Designing a minibinder against a Colletotrichum EthD domain-containing protein

The target is an EthD domain-containing protein from the fungus Colletotrichum, and the sequence used here may be just one domain of it.

Target sequence: MSYRMLIFLHRKEGLSHAEFKDHYENVHVPLTKELTGSLFPMLHSRRYIARSPDDGKPMVLAGAKGEDEADAVVEVAFKDEAAAQAFFAATNSGEAMERLKKDNEQFLNWEKLRILKISEVCETRGDS

The site is a mostly helical stretch near the end of that sequence, and the binder is a 64-residue miniprotein with two helices.

Starting design: SKEERIEEIIDLMITSIPYFEKQLKIAFPDSDSKKSKKIEKKMIENFPKWMDENLKKLIEVINE

Predicted complex (target, then binder):
């Protein structure tokens, strides 16, 4: 049974949305992959929340606007729990931890980070 | 400078404690699992070693 998490990220104060995305795509994800090699999750899906051109706020299509809307929602998946734990052990050991912690500070509001464990993924796809 | 290097090492050591604690909770949300305890124990054992290495670096910089 795969081990999946949904991660809610908020950009560092002072960054534009373009700068946040650029850093995540071009610096942080490649760094994580470099440091973890084959331990990198089998899925790392980054969903960037659209921003209104009028006021730069999240485009909430329905419901009340939250005060702490995420800038990105990320899904990661591992083969199993042991694979996930090996990944976290690797990213939080010695110099790897130093490099990733320092890089998180460049683009994230780490204090607002939320992570939810996904128990099941059920999908219905349209006919192809 | 020497003073900047000292401050950087101290800041790294101090801020890494809460960072590491959060990462442990993410990785091991149920600490009762037998399999999880082996991996968790290894991760927990490595952090003090890393802190000791940084303390040694700090002492070396102070004594330069």
């Amino acid at each position: 049974m795969s081990y999946r998490m949904l991660i809610f990220l908020h950009r560092k104060e002072g960054l534009s949305h373009a700068e946040f995305k650029d850093h995540y795509e071009n610096v942080h994800v490649p760094l994580t992959k470099e440091l973890t090699g084959s331990l990198f999750p089998m899925l790392h899906s980054r969903r960037y929340i659209a921003r209104s051109p009028d006021d730069g706020k999240p485009m909430v299509l329905a419901g009340a606007k939250g005060e702490d809307e995420a800038d990105a929602v990320v899904e990661v998946a591992f083969k199993d729990e042991a694979a996930a734990q090996a990944f976290f052990a690797a990213t939080n050991s010695g110099e790897a931890m130093e490099r990733l912690k320092k890089d998180n500070e460049q683009f994230l509001n780490w204090e607002k980070l939320r992570i939810l464990k996904i128990s099941e993924v059920c999908e219905t796809r349209g006919d192809s | 400078s020497k003073e900047e290097r000292i401050e950087e090492i101290i800041d790294l050591m101090i801020t890494s404690i809460p960072y590491f604690e959060k990462q442990l909770k993410i990785a091991f949300p149920d600490s009762d699992s037998k399999k999880s305890k082996k991996i968790e124990k290894k991760m927990i054992e490595n952090f003090p070693k890393w802190m000791d290495e940084n303390l040694k670096k700090l002492i070396e910089v102070i004594n330069e």

On the target, the site runs from Glu81 to Ile115. It offers nonpolar surface at Phe88, Met97, Trp110 and Ile115, amides at Gln85, Asn92 and Asn104, and a charged patch made of Glu98, Lys101, Lys102 and Glu105. Every structure and binding effect described here is computed, not measured. Each round makes substitutions in the working design, meaning the best one so far, and is judged against it.

Round 1. Phe20Tyr/Phe28Tyr is strongly disfavored by the calculation. Both positions lie in the binder's first helix, where Phe20 only grazes the target's Asn92 and Met97, and Phe28 rests against its Gln85. The variant cannot be placed reliably on the target, so its contacts are unknown. Each tyrosine adds a hydroxyl that needs room and a hydrogen-bond partner, which may be lacking, but this round cannot separate the two.

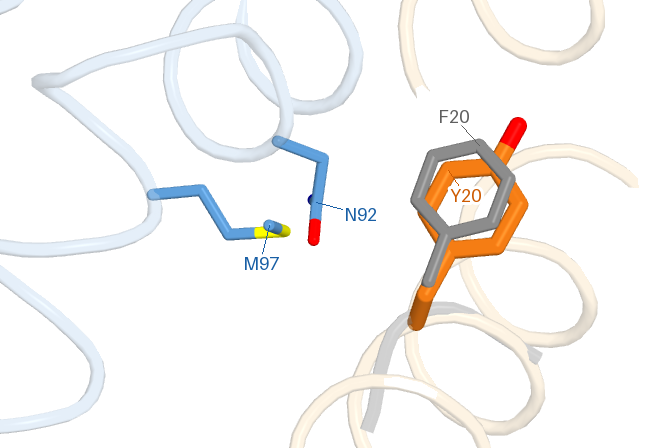
Phe20Tyr is shown with the old side chain in gray, the new one in orange, and target residues Asn92 and Met97 in blue. These views use one predicted model apiece and draw its polar contacts as dashes; the text counts only contacts that most of the models share.

Round 2. The calculation disfavors Gln23Leu. In the first helix, the binder's Gln23 lies against the target's Asn92, and with leucine there no dependable pose emerges. Leucine is similar in size but its side chain cannot form hydrogen bonds, suggesting that the spot beside this target amide prefers a polar group.

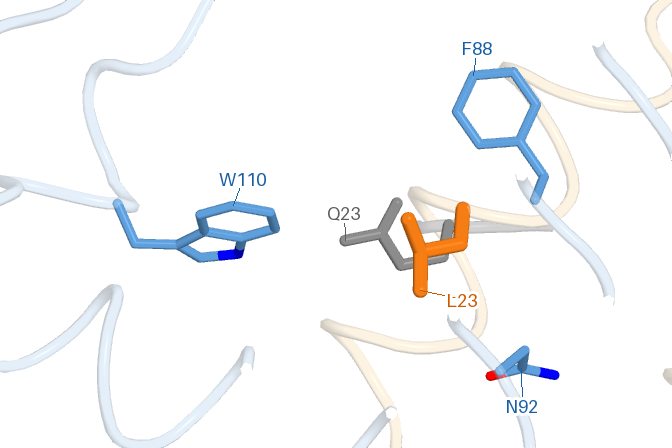
Gln23Leu is shown with target residues Phe88, Asn92 and Trp110.

Round 3. Thr15Ser is favored by the calculation and enters the working design. Serine keeps the hydrogen bond that threonine makes from the first helix to the target's Lys101. Elsewhere, binder Ile39 gains contact with target Ala82, while binder Ser16 loses contact with Lys101. Dropping the methyl group while keeping the hydroxyl may let the binder settle a little differently.

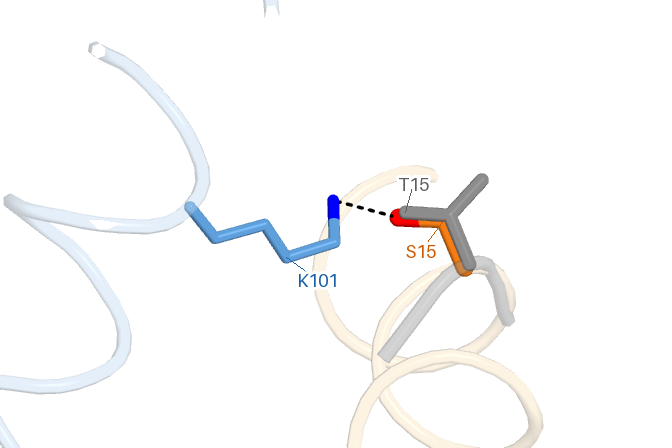
Thr15Ser is shown beside the target's Lys101.

Round 4. Tyr19Glu/Ile26Leu/Asn46Ala is heavily disfavored. In the working design, Tyr19 nestles against the target's Met97, Lys101 and Trp110 and hydrogen-bonds to its Asn104. Binder Ile26 covers target Phe88 and Ile115, while Asn46, in the binder's second helix, only brushes target Ser93. The variant has no trustworthy pose. Trading a well-embedded ring for a short, charged side chain is a likely cause, though the three substitutions are not separated.

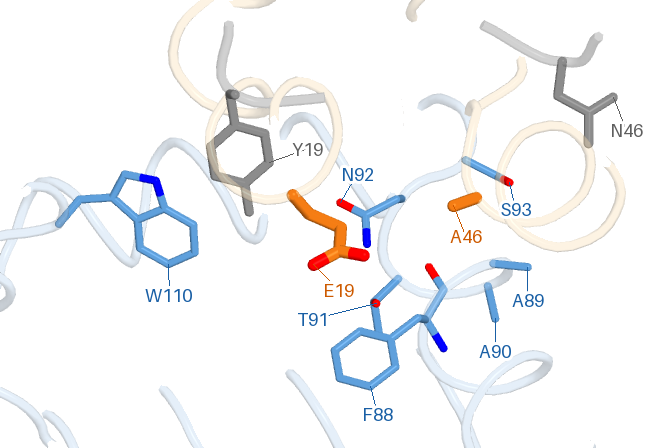
Tyr19Glu and Asn46Ala are shown with the variant laid onto the earlier design's pose, among target residues including Phe88, Asn92, Ser93 and Trp110.

Round 5. The calculation strongly disfavors Ile26Leu/Phe28His. These binder residues sit late in the first helix, Ile26 against the target's Phe88 and Ile115, and Phe28 against its Gln85. After the change, the binder's placement is uncertain. Leucine branches at a different carbon from isoleucine, and histidine is smaller and more polar than phenylalanine, so either could spoil a close fit.

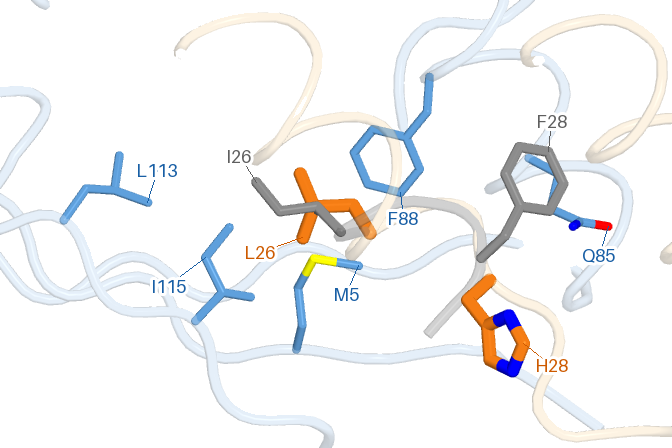
Ile26Leu and Phe28His are shown with target residues including Gln85, Phe88, Leu113 and Ile115.

Round 6. Gln23Asn is favored, and the working design takes it up. At this stage the binder's Gln23 hydrogen-bonds to the target's Asn92 and leans on both that residue and Trp110. Asparagine keeps the bond and the packing with Asn92 on a shorter side chain. Together with round 2, this suggests that an amide suits the position, and that the less flexible one suits it better.

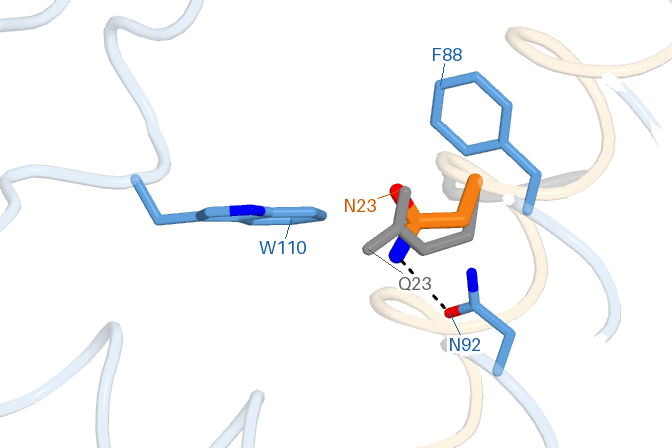
Gln23Asn is shown with the target's Phe88, Asn92 and Trp110.

Round 7. Phe28Tyr is disfavored by a wide margin. The binder's phenylalanine lies against the target's Gln85, and adding a single hydroxyl leaves the complex without a reliable model. The ring tip may have no room or partner for a polar group. This substitution could be enough to explain round 1, which leaves the effect of Phe20Tyr unknown.

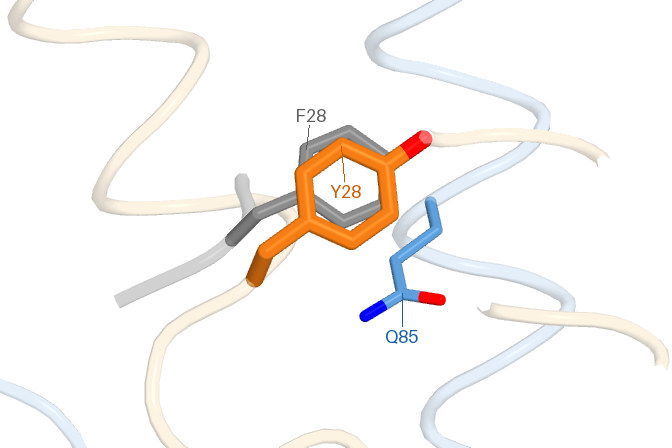
Phe28Tyr is shown beside the target's Gln85.

Round 8. Leu12Arg/Ser16Glu is strongly disfavored by the calculation. From the first helix, Leu12 touches the target's Glu98 and Ser16 again touches its Lys101. On paper each new charge faces an opposite one, yet no convincing pose results. Salt bridges need the right geometry to repay the cost of shedding water, and one or both larger side chains may crowd the site instead.

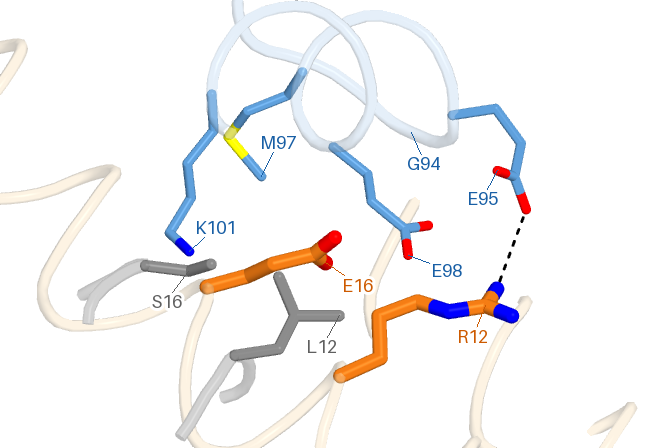
Leu12Arg and Ser16Glu are shown with target residues including Met97, Glu98 and Lys101.

Round 9. The calculation favors Leu12Gln/Lys35Glu/Asn54Gln, and all three substitutions are carried forward. Where leucine rests on the target's Glu98, Gln12 hydrogen-bonds to target Lys101 and Glu105 and lies along Lys102. In the binder's second helix, position 35 still contacts target Ala82 and position 54 still only skims Glu98. An amide can both donate and accept hydrogen bonds, which suits a patch of mixed charge, but the gain cannot be assigned to Gln12 alone.

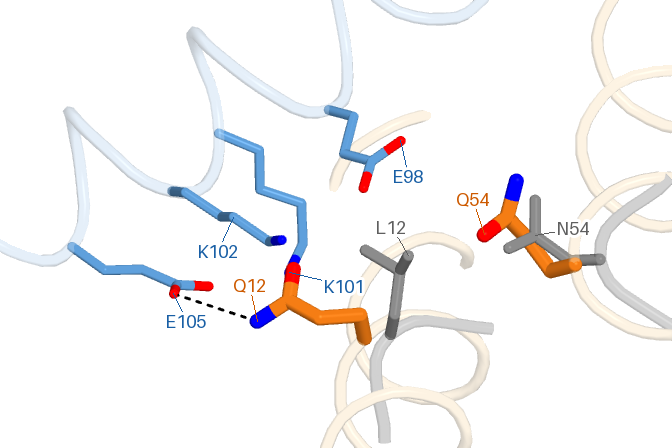
Leu12Gln and Asn54Gln are shown with target residues Glu98, Lys101, Lys102 and Glu105.

Round 10. Gln12Glu is roughly neutral, so glutamine stays. Glutamate forms a salt bridge with the target's Lys101 and keeps the contact with Lys102, but it puts a negative charge near target Glu105, formerly a hydrogen-bond partner. The attraction and repulsion plausibly cancel.

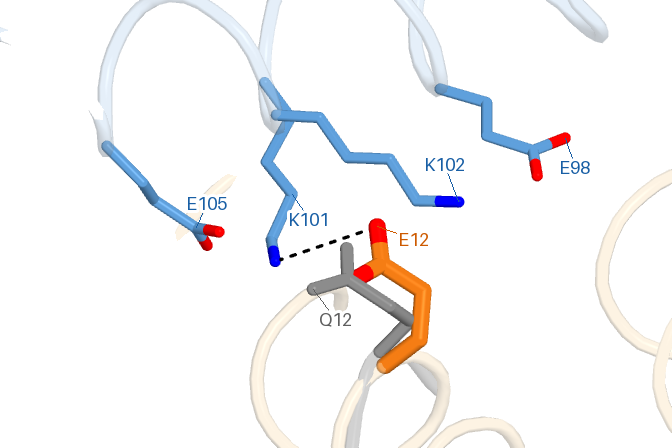
Gln12Glu is shown with the target's Glu98, Lys101, Lys102 and Glu105.

Round 11. Gln12Leu/Pro29Gly/Glu64Gln is neither favored nor disfavored and is not kept. Leucine gives up the hydrogen bonds to the target's Lys101 and Glu105 and sits against its Glu98 and Lys102. Binder loop positions 29 and 64 have no lasting target contact before or after, but binder Ser31 gains hydrogen bonds to target Glu81 and Gln85. Gains there may offset losses at position 12, or that position may simply accept either residue.

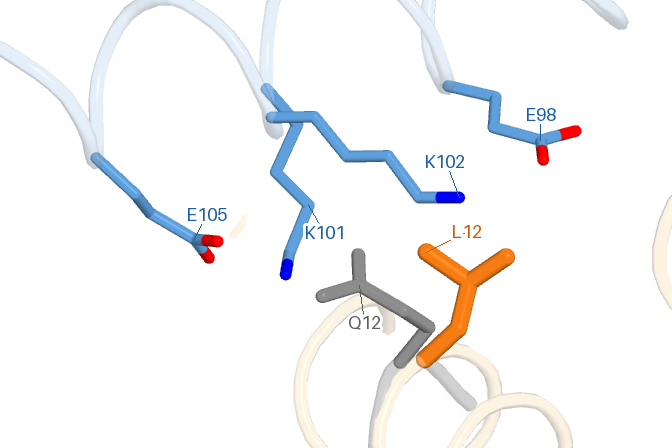
Gln12Leu is shown among target residues Glu98, Lys101, Lys102 and Glu105.

Round 12. Ile14Glu makes little difference to the calculation, and isoleucine is retained. Although this position is in the binder's first helix, neither side chain engages the target steadily, which probably explains why so large a change in chemistry is tolerated.

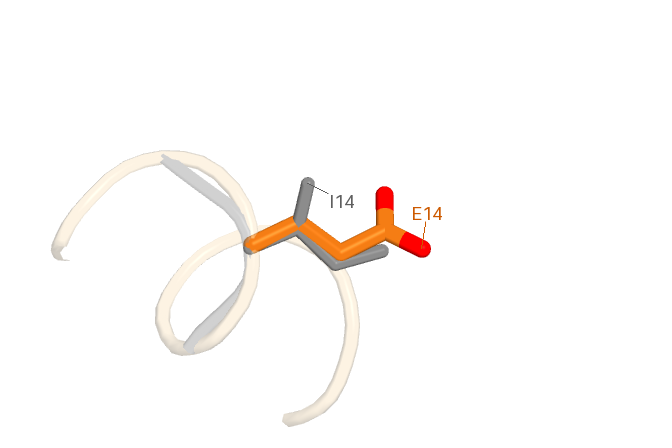
Ile14Glu is shown with no target residue close enough to be drawn.

Round 13. The calculation heavily disfavors Tyr19Arg. The binder's tyrosine combines packing against the target's Met97, Lys101 and Trp110 with a hydrogen bond to its Asn104, whereas the arginine variant finds no reliable placement. Arginine lacks the aromatic ring and would bring a positive charge close to Lys101. As a lone substitution, it supports the suspicion from round 4 that this tyrosine anchors the interface.

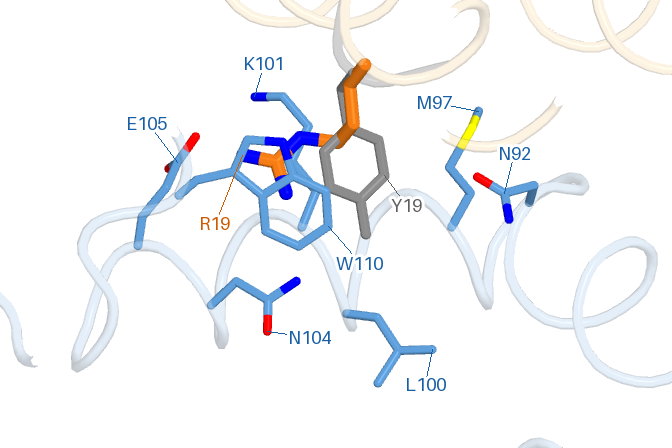
Tyr19Arg is shown with target residues including Met97, Lys101, Asn104 and Trp110.

Round 14. Ile26Gln/Lys57Gln is strongly disfavored. Binder Ile26 covers the target's Phe88 and Ile115, and Lys57 in the second helix forms a salt bridge with target Glu98 at this stage. The variant's pose is too uncertain to read. Putting an amide on a nonpolar patch and removing a charge pair could each be costly, and their shares are unknown.

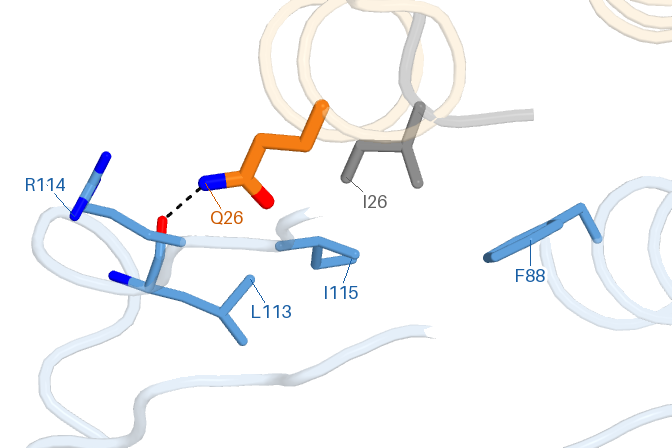
Ile26Gln is shown with target residues Phe88, Leu113, Arg114 and Ile115.

Round 15. Lys22Tyr is disfavored by the calculation. The binder's lysine, in the first helix, lies along the target's Trp110 and hydrogen-bonds to its backbone. Tyrosine contacts both Trp110 and target Leu113, and bonds to the backbone of Leu113 instead. The wider contact apparently does not make up for the lysine's charge, flexibility or original hydrogen bond.

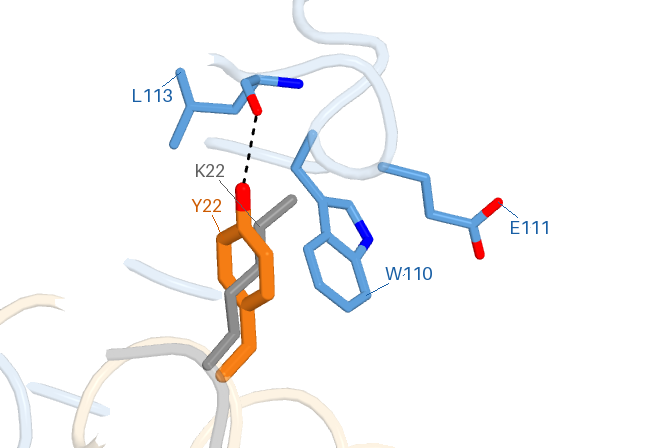
Lys22Tyr is shown with the target's Trp110, Glu111 and Leu113.

Round 16. Lys22Phe is disfavored by a large margin. The ring spreads over the target's Trp110, Leu113 and Ile115 but cannot replace lysine's hydrogen bond, and binder Ile39 loses contact with target Ala82. Lysine fares best, tyrosine next and phenylalanine worst, suggesting that a polar link to the target backbone matters more here than added nonpolar surface.

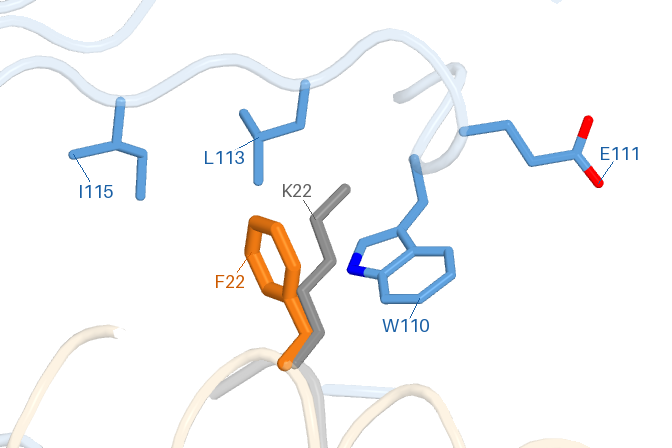
Lys22Phe is shown with target residues Trp110, Glu111, Leu113 and Ile115.

Round 17. Leu24Lys/Pro29Gly is favored by the calculation, and both join the working design. Neither binder position, 24 in the first helix or 29 in the following loop, holds a target contact before or after, so direct contacts do not explain the gain. Binder Ser31 does acquire a hydrogen bond to the target's Glu81, as in round 11, which also includes Pro29Gly. Glycine may free the loop to approach the target, but neither substitution is tested alone.

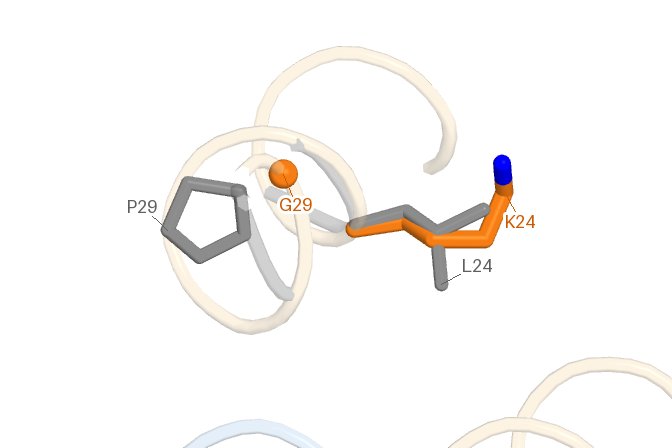
Leu24Lys and Pro29Gly are shown with no target residue near enough to be drawn.

Round 18. The calculation strongly disfavors Ser15Tyr. Serine hydrogen-bonds to the target's Lys101, whereas tyrosine hardly meets it. Binder Asn23 gains contact with target Phe88, and binder Trp50 gains a hydrogen bond to the backbone of target Gly94, but these do not compensate. In line with round 3, the position seems to need a small side chain with its hydroxyl close to the helix.

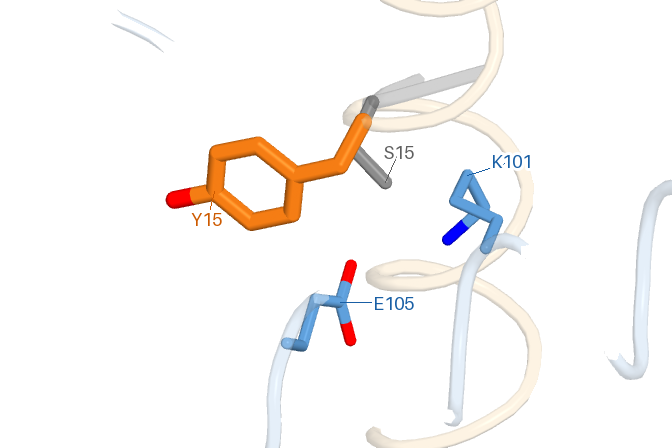
Ser15Tyr is shown with the target's Lys101 and Glu105.

Round 19. Gln12Trp/Gln54Lys is disfavored. Tryptophan trades the hydrogen bond to the target's Lys101 and the contact with Lys102 for packing against Met97 and Glu98, while binder Lys54 forms a salt bridge with Glu98. Binder Trp50 shifts from target Met97 to Glu95, and binder Ser16 loses touch with Lys101. The bulky new ring may displace its neighbors, though either substitution could be responsible.

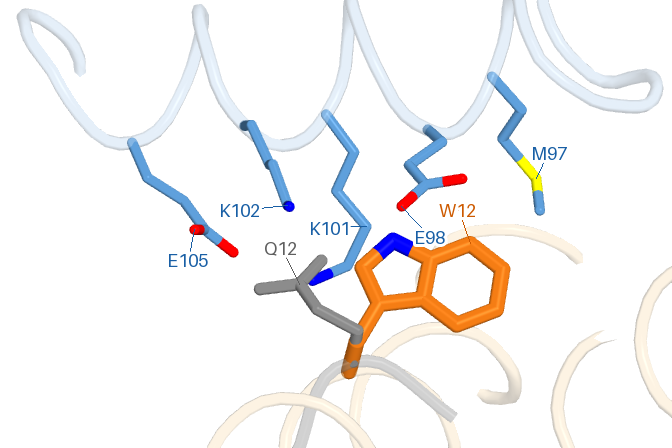
Gln12Trp is shown with target residues Met97, Glu98, Lys101, Lys102 and Glu105.

The best design overall is the one from round 17, carrying Leu12Gln/Thr15Ser/Gln23Asn/Leu24Lys/Pro29Gly/Lys35Glu/Asn54Gln. The calculation strongly favors it over the starting design, and its interface is predicted with confidence.

Final design: SKEERIEEIIDQMISSIPYFEKNKKIAFGDSDSKESKKIEKKMIENFPKWMDEQLKKLIEVINE

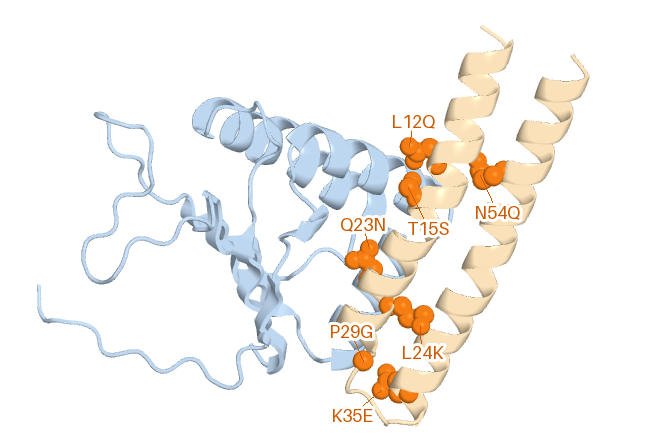
The whole final complex is shown with the target in pale blue, the binder in pale orange, and the side chains that differ from the start as orange spheres.

The predictions favor a binder whose first helix fits closely over the target's nonpolar surface. Binder Tyr19 supplies a ring for target Met97, Lys101 and Trp110 and a hydrogen bond to Asn104, while binder Phe28 lies against target Gln85. Binder Ile26 covers target Phe88 and Ile115, and every variant replacing it is strongly disfavored, although it is never changed alone. The second helix adds Ser36, Ile39, Met43, Phe47 and Trp50 along the target from Ala82 to Glu98, but their preferences are untested.

Around that core, the predictions favor polar side chains of the right reach: a small hydroxyl at binder position 15 for target Lys101, a short amide at 23 for Asn92, and lysine at 22 for the backbone of Trp110. Position 12 is more forgiving, with glutamate, and leucine in a combined variant, faring about as well as glutamine. A flexible loop may help binder Ser31 reach target Glu81 and Gln85.

The predictions argue against a charge at binder position 19, bulk at 15, aromatic rings at 22, leucine at 23 and polar rings at 28. On this target, an added salt bridge or a broader nonpolar contact does not by itself improve predicted binding, particularly when it costs an existing hydrogen bond.